Interviewer: The target is a DUF2917 domain-containing protein from Deltaproteobacteria bacterium ADurb.Bin510, and the binder is a nanobody.
Target sequence: MPEIELKRNQVLRLKPGRYQVHSGCLWLTVRGQDLILEAGASCRLKGPVLAQALSATRLSLRPAPGGLRRLSLRVG
Starting binder sequence: QVQLVESGGGLVQAGGSLRLSCAASGSTFSSYRIGWYRQAPGKERELVAAISSRGNVTYYADSVKGRFTISRDNAKNTVYLQMNSLKPEDTAVYYCAALSYYTTQLYWGQGTQVTVSS

Backbone model:
Amino acid sequence: MPEIELKRNQVLRLKPGRYQVHSGCLWLTVRGQDLILEAGASCRLKGPVLAQALSATRLSLRPAPGGLRRLSLRVG
Amino acid sequence: QVQLVESGGGLVQAGGSLRLSCAASGSTFSSYRIGWYRQAPGKERELVAAISSRGNVTYYADSVKGRFTISRDNAKNTVYLQMNSLKPEDTAVYYCAALSYYTTQLYWGQGTQVTVSS
């Protein structure tokens, strides 16, 4: 299970995929759209998204499960 | 590039208030998420409050919730941090920083000192 660890204030561009936040706090930004994810939250990213870890954050990229509805920001 | 200048710092007694300003010049201020950070001597720079480019999403560190308010005026290219009920633990250099959708780099101001005496 690939787990991604981010240091506080770390900024990166997340690739498309389904993400689950295990601990910490993550701010996702795309033009005019912002979403804050805390531990236990998940999202599906359709395109690359700017992300900042607001605290030390652990998240994982998961395979897209069949039948799940889209719950995340759309990125052009 | 965006250039940021902080102002409004100073010496204040515990329980008092200050309002910090972050004035931006250069490129498209309205496309940046702006954060206020602070750094006390010997400590890491920590995010205190942040506001989305449109101003509709805000974040506050637990240590300042209910006491600090971030706001922005995109017509004036300025972000504010209203700091109420100040404590000695709030003593630090306060920096504003800009983050855009198109970069992974934060652009920093030079900072303004806030000192809260007991």
């Amino acid at each position: 299970m690939p787990e991604i660890e981010l240091k506080r204030n770390q900024v990166l561009r997340l690739k498309p995929g389904r993400y689950q936040v295990h601990s910490g706090c993550l701010w996702l930004t795309v033009r005019g759209q912002d979403l804050i994810l805390e531990a236990g939250a998940s999202c599906r990213l359709k395109g690359p998204v700017l992300a900042q870890a607001l605290s030390a954050t652990r998240l994982s990229l998961r395979p897209a499960p069949g039948g799940l509805r889209r719950l995340s920001l759309r990125v052009g | 590039q965006v250039q940021l200048v902080e102002s409004g710092g100073g010496l204040v007694q515990a329980g008092g208030s200050l309002r910090l300003s972050c004035a931006a010049s250069g490129s498209t201020f309205s496309s940046y998420r702006i954060g206020w950070y602070r750094q006390a001597p010997g400590k890491e720079r920590e995010l205190v409050a942040a506001i989305s480019s449109r101003g509709n999403v805000t974040y506050y560190a637990d240590s300042v919730k209910g006491r600090f308010t971030i706001s922005r005026d995109n017509a004036k290219n300025t972000v504010y941090l209203q700091m109420n009920s100040l404590k000695p633990e709030d003593t630090a250099v306060y920096y504003c920083a800009a983050l855009s959708y198109y970069t992974t780099q934060l652009y920093w101001g030079q900072g303004t000192q806030v000192t809260v005496s007991s």
The structures are modelled, and every effect on binding discussed here is a computed estimate of the interface, not a laboratory result.

Interviewer: Counting residues straight along each chain, predict the consequence of Y102->W, in the binder's CDR3, for target engagement.

Designer: In the starting design, which is the current lead, Y102 makes a hydrogen bond through its own backbone to target R13. Probably no change in engagement, according to the prediction, so the starting design stays the lead. W102 keeps that same backbone bond. Since the side chain isn't what makes it, swapping one large aromatic for another plausibly matters little.

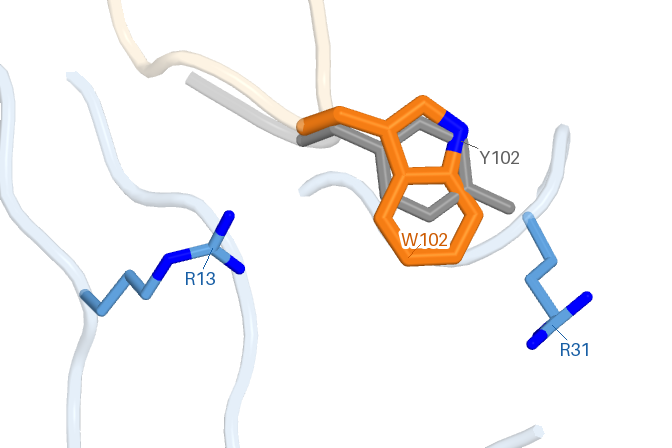
Y102->W beside target R13 and R31, with the old side chain in gray, the new one in orange and the target's residues in blue. Only one of the repeated predictions is pictured each time, with dashes for its possible hydrogen bonds; a bond that most other predictions lack is treated as absent in the text.

Interviewer: Next, S52->M + Y102->K. Does this pair make the binder–target association less stable?

Designer: S52 sits in CDR2 and packs against target D34, while Y102 has the backbone hydrogen bond to target R13. Yes, the association is predicted to become far less stable, and the lead is unchanged. The model no longer settles on a reliable placement for the binder, so there are no new contacts to interpret. A bulkier side chain at 52 and a positive charge brought near R13 are both plausible problems, but this candidate can't separate them.

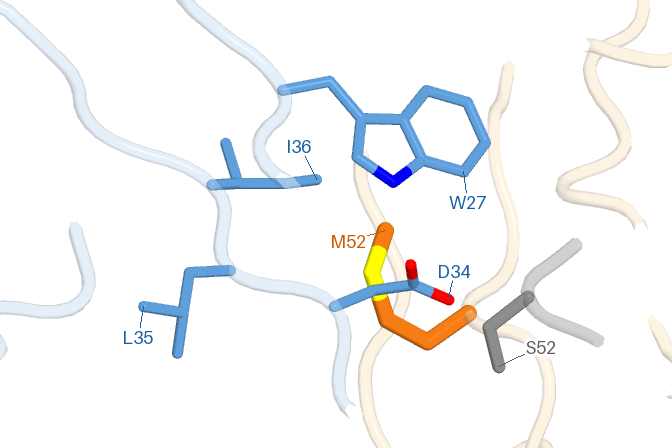
S52->M, shown with target W27, D34, L35 and I36.

Interviewer: Can you tell me whether A50->W, in CDR2, improves or worsens binding to the target?

Designer: A50 is a small residue packed against target W27. The prediction is that the change improves binding, plainly, so W50 is carried forward in the new current lead. W50 still packs on W27 and now reaches target Q52 and L54 too. Nearby, the binder's Y37 trades its hydrogen bond to Q52 for one to target N9, and S52 also comes to pack on W27. The likely reason is size: a large aromatic covers more of this surface than a methyl group can.

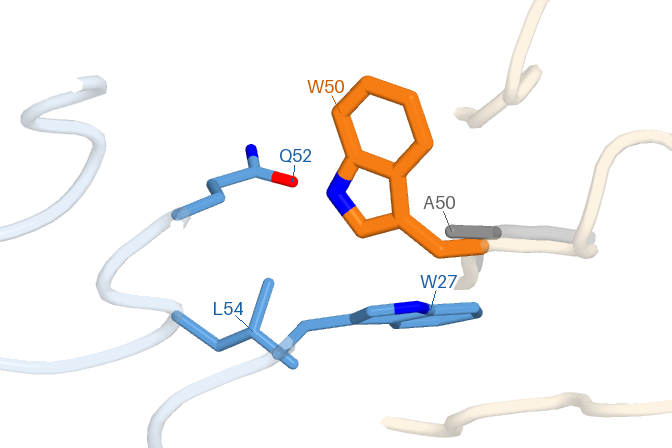
A50->W, shown with target W27, Q52 and L54.

Interviewer: Starting from that lead, does R33->V + W50->A leave the binding affinity of the binder intact?

Designer: R33, in CDR1, packs on target W27 and hydrogen-bonds to target T29 and Q52. W50 packs on W27, Q52 and L54. No, the predicted affinity drops a long way, and the lead keeps both residues. The model finds no dependable binding position for this candidate. Returning position 50 to alanine gives up the large aromatic, and valine at 33 can't replace arginine's charge or side-chain hydrogen bonds. Both losses may contribute, in proportions the pair doesn't reveal.

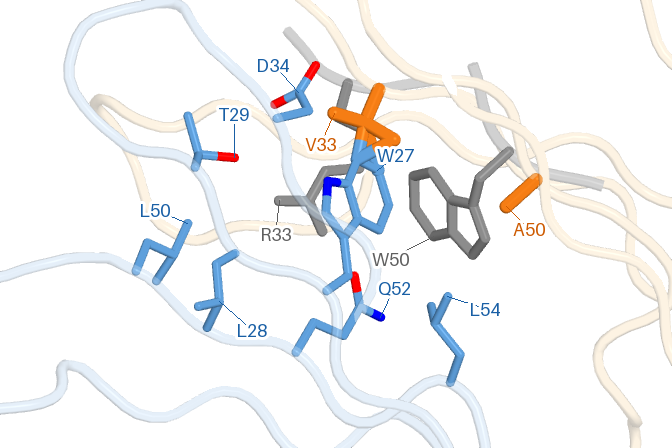
R33->V and W50->A, shown with target W27, L28, T29, D34, L50, Q52 and L54.

Interviewer: Predict the consequence of S52->W for target engagement.

Designer: In the current lead, S52 packs on target W27 and D34. Probably much weaker engagement, on the computed evidence, so serine stays. Once again the model can't place the binder with any assurance, which leaves no contacts to compare. This time the change stands alone, so the loss belongs to position 52. Tryptophan is far larger than serine, and the likeliest explanation is that there isn't room for it here.

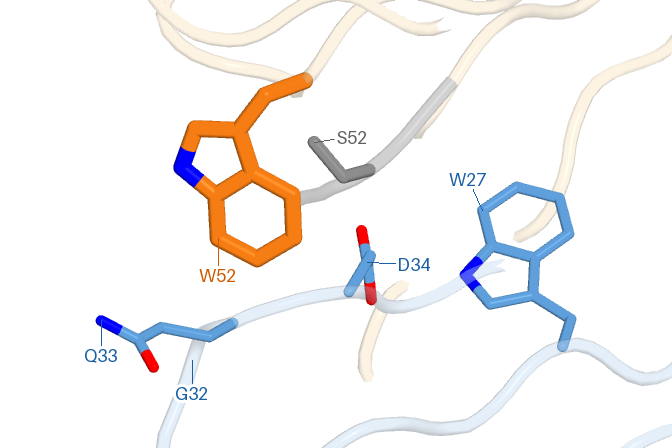
S52->W, shown with target W27, G32, Q33 and D34.

Interviewer: Does W50->A + Y101->T make the binder–target association less stable?

Designer: W50 packs on target W27, Q52 and L54. Y101, in CDR3, packs on target T29 and L50 and makes a backbone hydrogen bond to R13. Yes, the association is predicted to be less stable, by a plain margin, and the lead stands. A50 touches only W27, and T101 keeps the backbone bond to R13 but loses the packing. The binder's S52 also lets go of W27, though Y37 gains a hydrogen bond to Q52. Both changes replace a large aromatic with something small, which probably leaves the surface less well covered. The blame can't be divided between them.

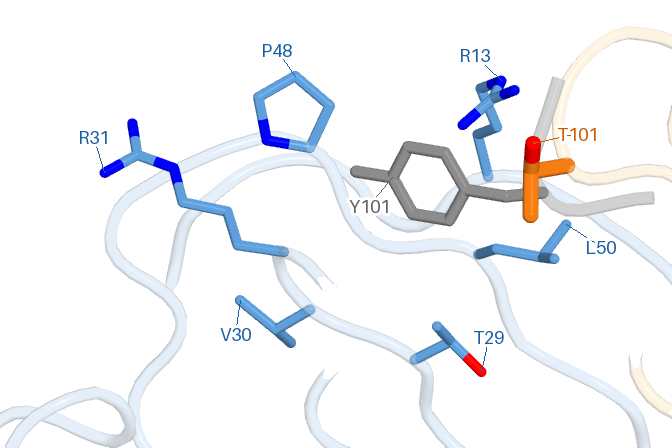
Y101->T, shown with target R13, T29, V30, R31, P48 and L50.

Interviewer: Can you tell me whether S52->R + Y102->W improves or worsens binding to the target?

Designer: S52 packs on target W27 and D34, and Y102 has its backbone hydrogen bond to target R13. The prediction is that the pair worsens binding, and by a lot, so neither change is kept. The model loses a trustworthy placement for the binder. Y102->W alone looks neutral in the starting design, which points to S52->R without proving it. Arginine's charge could in principle suit the acidic D34, so its bulk is the likelier trouble.

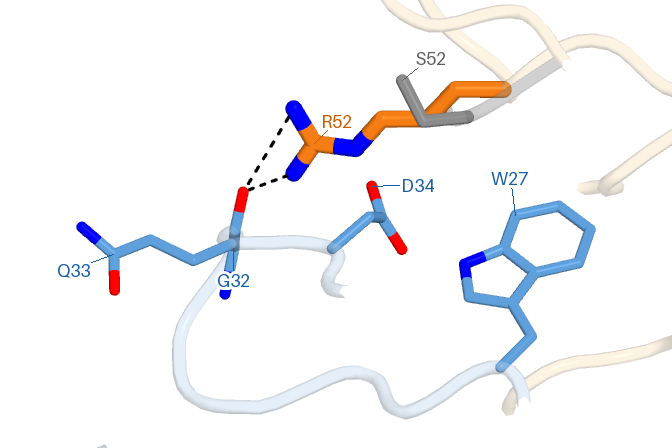
S52->R, shown with target W27, G32, Q33 and D34.

Interviewer: Does L106->Y, in CDR3, leave the binding affinity of the binder intact?

Designer: L106 makes only slight contact with target N9, V11 and Q52. No, the affinity is actually predicted to increase, plainly, and Y106 joins W50 in the new current lead. Y106 packs on N9 and V11, and its side chain hydrogen-bonds to the backbone of N9 and to Q52. Tyrosine probably suits this spot because it offers both an aromatic ring and a polar hydroxyl, where leucine is purely nonpolar.

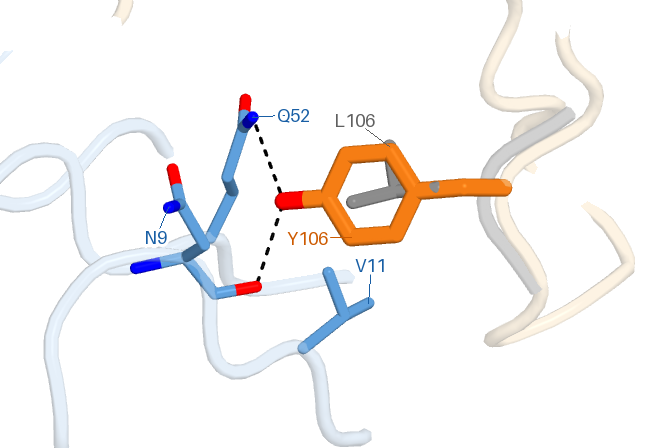
L106->Y, shown with target N9, V11 and Q52.

Interviewer: Now Y102->Q + Y106->L, which puts leucine back at 106. Predict the consequence for target engagement.

Designer: Y102 contributes the backbone hydrogen bond to target R13. Y106 packs on target N9 and V11 and hydrogen-bonds to Q52 and the backbone of N9. Probably much weaker engagement, as modelled, so the lead keeps both tyrosines. Q102 retains the backbone bond, while L106 is left with only light contact with N9 and Q52. Losing tyrosine's polar group and ring at 106 is a likely part of the cost, but a contribution from Y102->Q can't be excluded.

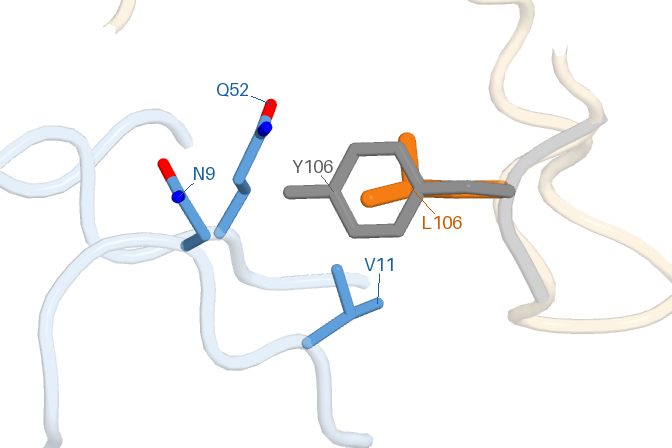
Y106->L, shown with target N9, V11 and Q52.

Interviewer: Does Y59->L, in CDR2, make the binder–target association less stable?

Designer: Y59 packs on target C25, W27, I36 and L54. Yes, the association is predicted to become far less stable, and tyrosine remains in the lead. L59 holds on to W27 and L54 but loses C25 and I36. Its neighbors suffer too: L47 no longer packs on L54, S52 on D34, or V57 on W27. Leucine is nonpolar but smaller and not aromatic, so it probably can't fill the space that tyrosine does.

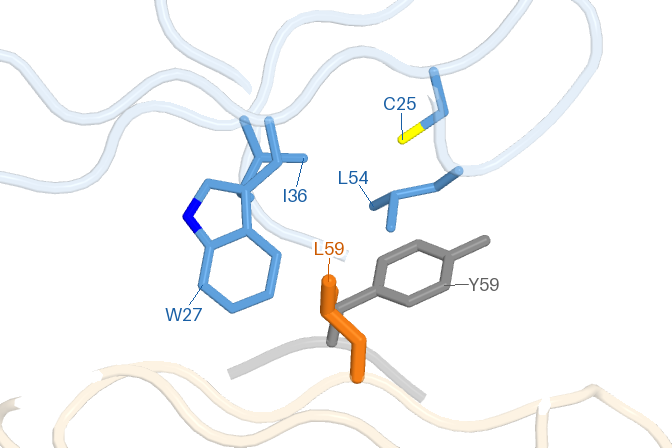
Y59->L, shown with target C25, W27, I36 and L54.

Interviewer: And at the same position, can you tell me whether Y59->I improves or worsens binding to the target?

Designer: The residue being replaced is again Y59, with its packing on target C25, W27, I36 and L54. The prediction is that isoleucine worsens binding severely, so the lead doesn't move. I59 keeps W27, I36 and L54 and loses only C25 directly, yet the same neighboring contacts from L47, S52 and V57 disappear. Keeping I36 evidently isn't enough. As with leucine, the missing aromatic bulk is the probable reason.

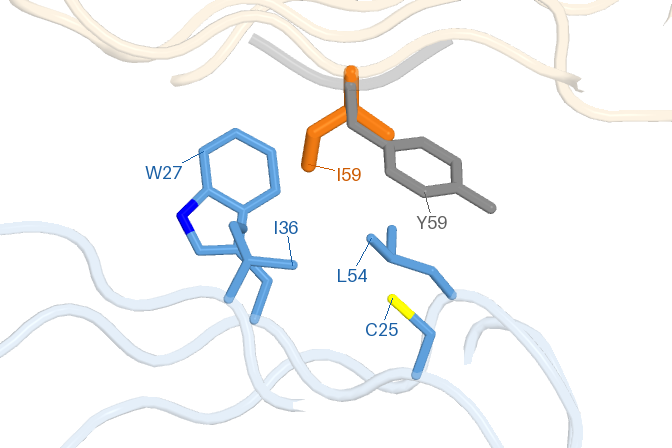
Y59->I, shown with target C25, W27, I36 and L54.

Interviewer: Does R33->K + T103->S leave the binding affinity of the binder intact?

Designer: R33 packs on target W27 and hydrogen-bonds to target T29 and Q52. T103, in CDR3, only grazes target R13. No, the affinity is predicted to increase, by a plain step, and both changes enter the new current lead. K33 keeps W27 and the bond to Q52 but gives up the one to T29. S103 lightly meets R13 and L50. These contacts don't explain the gain, and the pair doesn't show which change earns it. What can be said is that lysine preserves the positive charge.

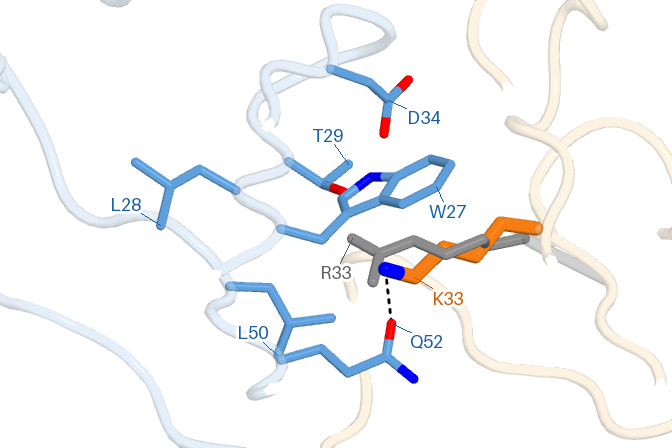
R33->K, shown with target W27, L28, T29, D34, L50 and Q52.

Interviewer: Predict the consequence of W50->V for target engagement.

Designer: In this lead W50 packs on target W27 and Q52. Probably weaker engagement, to a plain degree, according to the prediction, so tryptophan is retained. V50 still packs on W27 but not on Q52, and the binder's Y37 switches its hydrogen bond from target N9 back to Q52. Valine is nonpolar, as tryptophan largely is, so the shortfall is more likely one of size and aromatic surface.

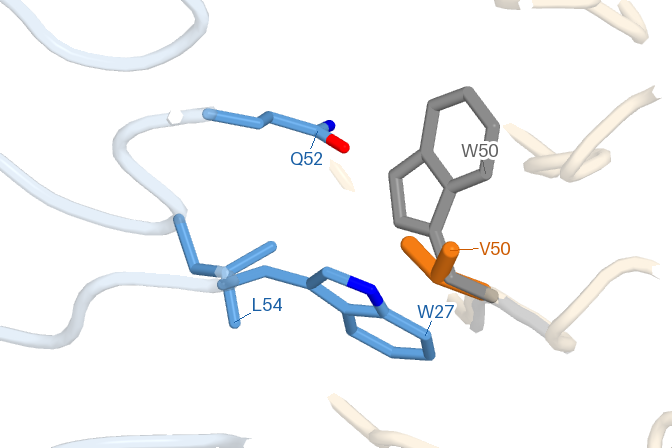
W50->V, shown with target W27, Q52 and L54.

Interviewer: Does S103->E make the binder–target association less stable?

Designer: S103 has only marginal contact with target R13 and L50. No, the predicted stability is about the same, and the lead keeps serine. E103 has the same marginal contacts, while the neighboring T104 stops packing on target L12. A negative charge near R13 might be expected to help, but the model shows no salt bridge between them, which fits the flat result.

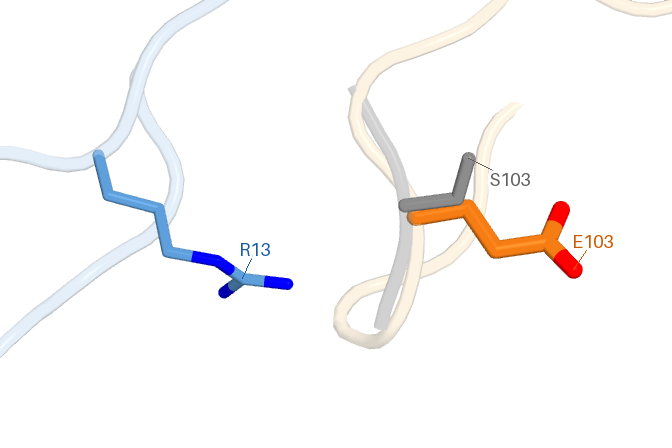
S103->E, shown with target R13.

Interviewer: Can you tell me whether R54->H, in CDR2, improves or worsens binding to the target?

Designer: R54 packs on target G32, and its side chain hydrogen-bonds to the backbone of that glycine. Neither; it looks neutral in the prediction, and arginine stays in the lead. H54 keeps the packing and loses the hydrogen bond. That bond therefore seems to add little to the computed binding.

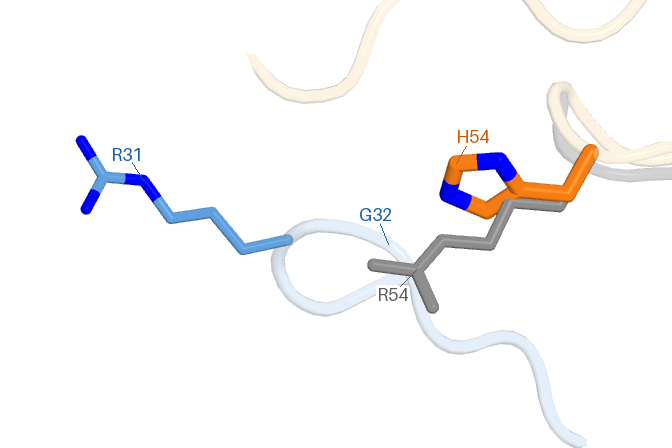
R54->H, shown with target R31 and G32.

Interviewer: Does V57->N, also in CDR2, leave the binding affinity of the binder intact?

Designer: V57 packs on target W27, D34 and I36. No, the affinity is predicted to drop, plainly, so valine is kept. N57 still touches W27 and D34 but no longer packs on I36. K33 picks up a hydrogen bond to target T29, which doesn't make up for it. A polar side chain is probably a poor partner for the nonpolar I36.

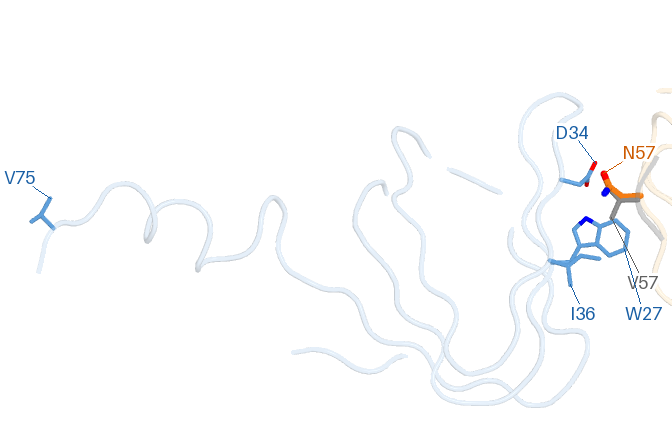
V57->N, shown with target W27, D34, I36 and V75.

Interviewer: Predict the consequence of Y101->F for target engagement.

Designer: Y101 packs on target T29, V30 and R31, its side chain hydrogen-bonds to the backbone of P48, and its own backbone bonds to R13. Probably no change in engagement, as computed, and the lead keeps tyrosine. F101 retains the packing and the backbone bond to R13, and packs on P48 in place of the lost hydrogen bond. The shared aromatic ring appears to matter more here than the hydroxyl.

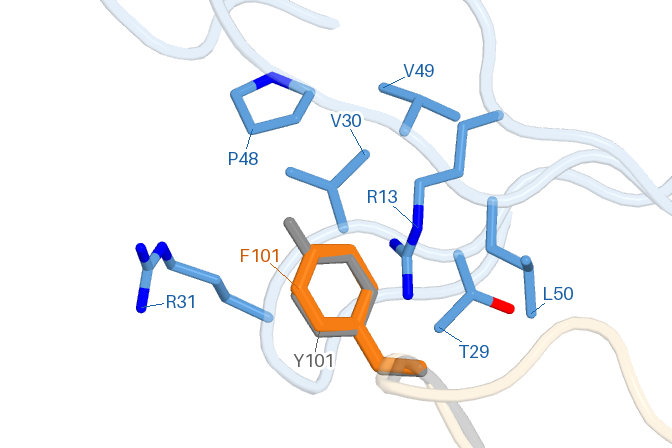
Y101->F, shown with target R13, T29, V30, R31, P48, V49 and L50.

Interviewer: Does K33->L make the binder–target association less stable?

Designer: K33 packs on target W27 and hydrogen-bonds to target Q52. Yes, the association is predicted to become far less stable, so lysine remains. L33 packs on W27 and also T29, but it has no hydrogen bond to Q52. Extra nonpolar contact doesn't compensate, which suggests that a charged, hydrogen-bonding side chain is what counts at this position.

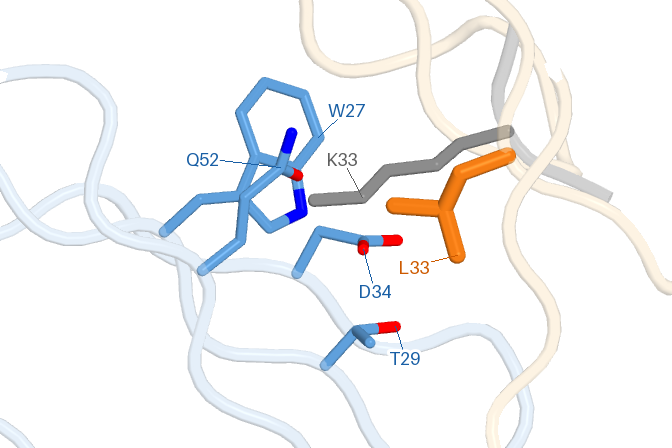
K33->L, shown with target W27, T29, D34 and Q52.

Interviewer: Which design is the overall best, then?

Designer: It's the current lead, carrying A50->W, L106->Y, R33->K and T103->S. It is predicted to bind far better than the starting design, though whether it really binds is unknown.
Final binder sequence: QVQLVESGGGLVQAGGSLRLSCAASGSTFSSYKIGWYRQAPGKERELVAWISSRGNVTYYADSVKGRFTISRDNAKNTVYLQMNSLKPEDTAVYYCAALSYYSTQYYWGQGTQVTVSS

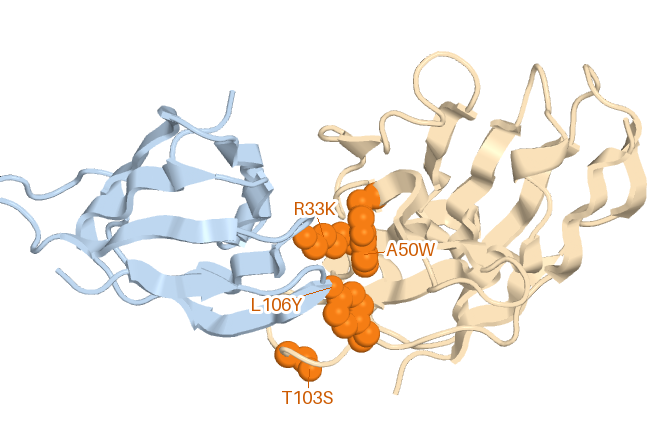
The whole modelled complex, with the target in pale blue, the binder in pale orange and the side chains that differ from the start as orange spheres.

Interviewer: What does this target want from a binder?

Designer: The predictions favor a binder built around target W27, with nonpolar and aromatic packing at the center and well-chosen polar groups beside it. Position 50 wants a large aromatic: tryptophan beats alanine and valine when each is compared alone. Position 59 wants tyrosine, since leucine and isoleucine both cost a great deal. Position 57 favors nonpolar valine over polar asparagine, next to I36.

Position 33 favors a positive charge that can also hydrogen-bond to Q52. Leucine there is very costly, and valine fails too, though alongside W50->A. Lysine arrives with T103->S, so its advantage over arginine isn't settled. Position 106 favors tyrosine, which packs on N9 and V11 while bonding to Q52 and the backbone of N9.

Position 52 should stay small. Tryptophan fails there by itself, and methionine and arginine fail in company with changes at 102. Position 101 seems to need an aromatic ring, with phenylalanine as good as tyrosine; threonine does worse, but only in a pair that also shrinks position 50.

Other places are more forgiving. Histidine is tolerated at 54, glutamate at 103 and, in the starting design, tryptophan at 102. Lysine and glutamine at 102 appear only in losing pairs, so they remain open questions. The salt bridge from the binder's E44 to target R8 and the packing of its L47 on target L54 are present in the final model, but no change tests either residue directly.

What to avoid, then, is bulk at 52, small side chains at 50, nonpolar ones at 33, and the loss of the tyrosine at 59. A new hydrogen bond or extra contact isn't a gain by itself: what it replaces matters as much.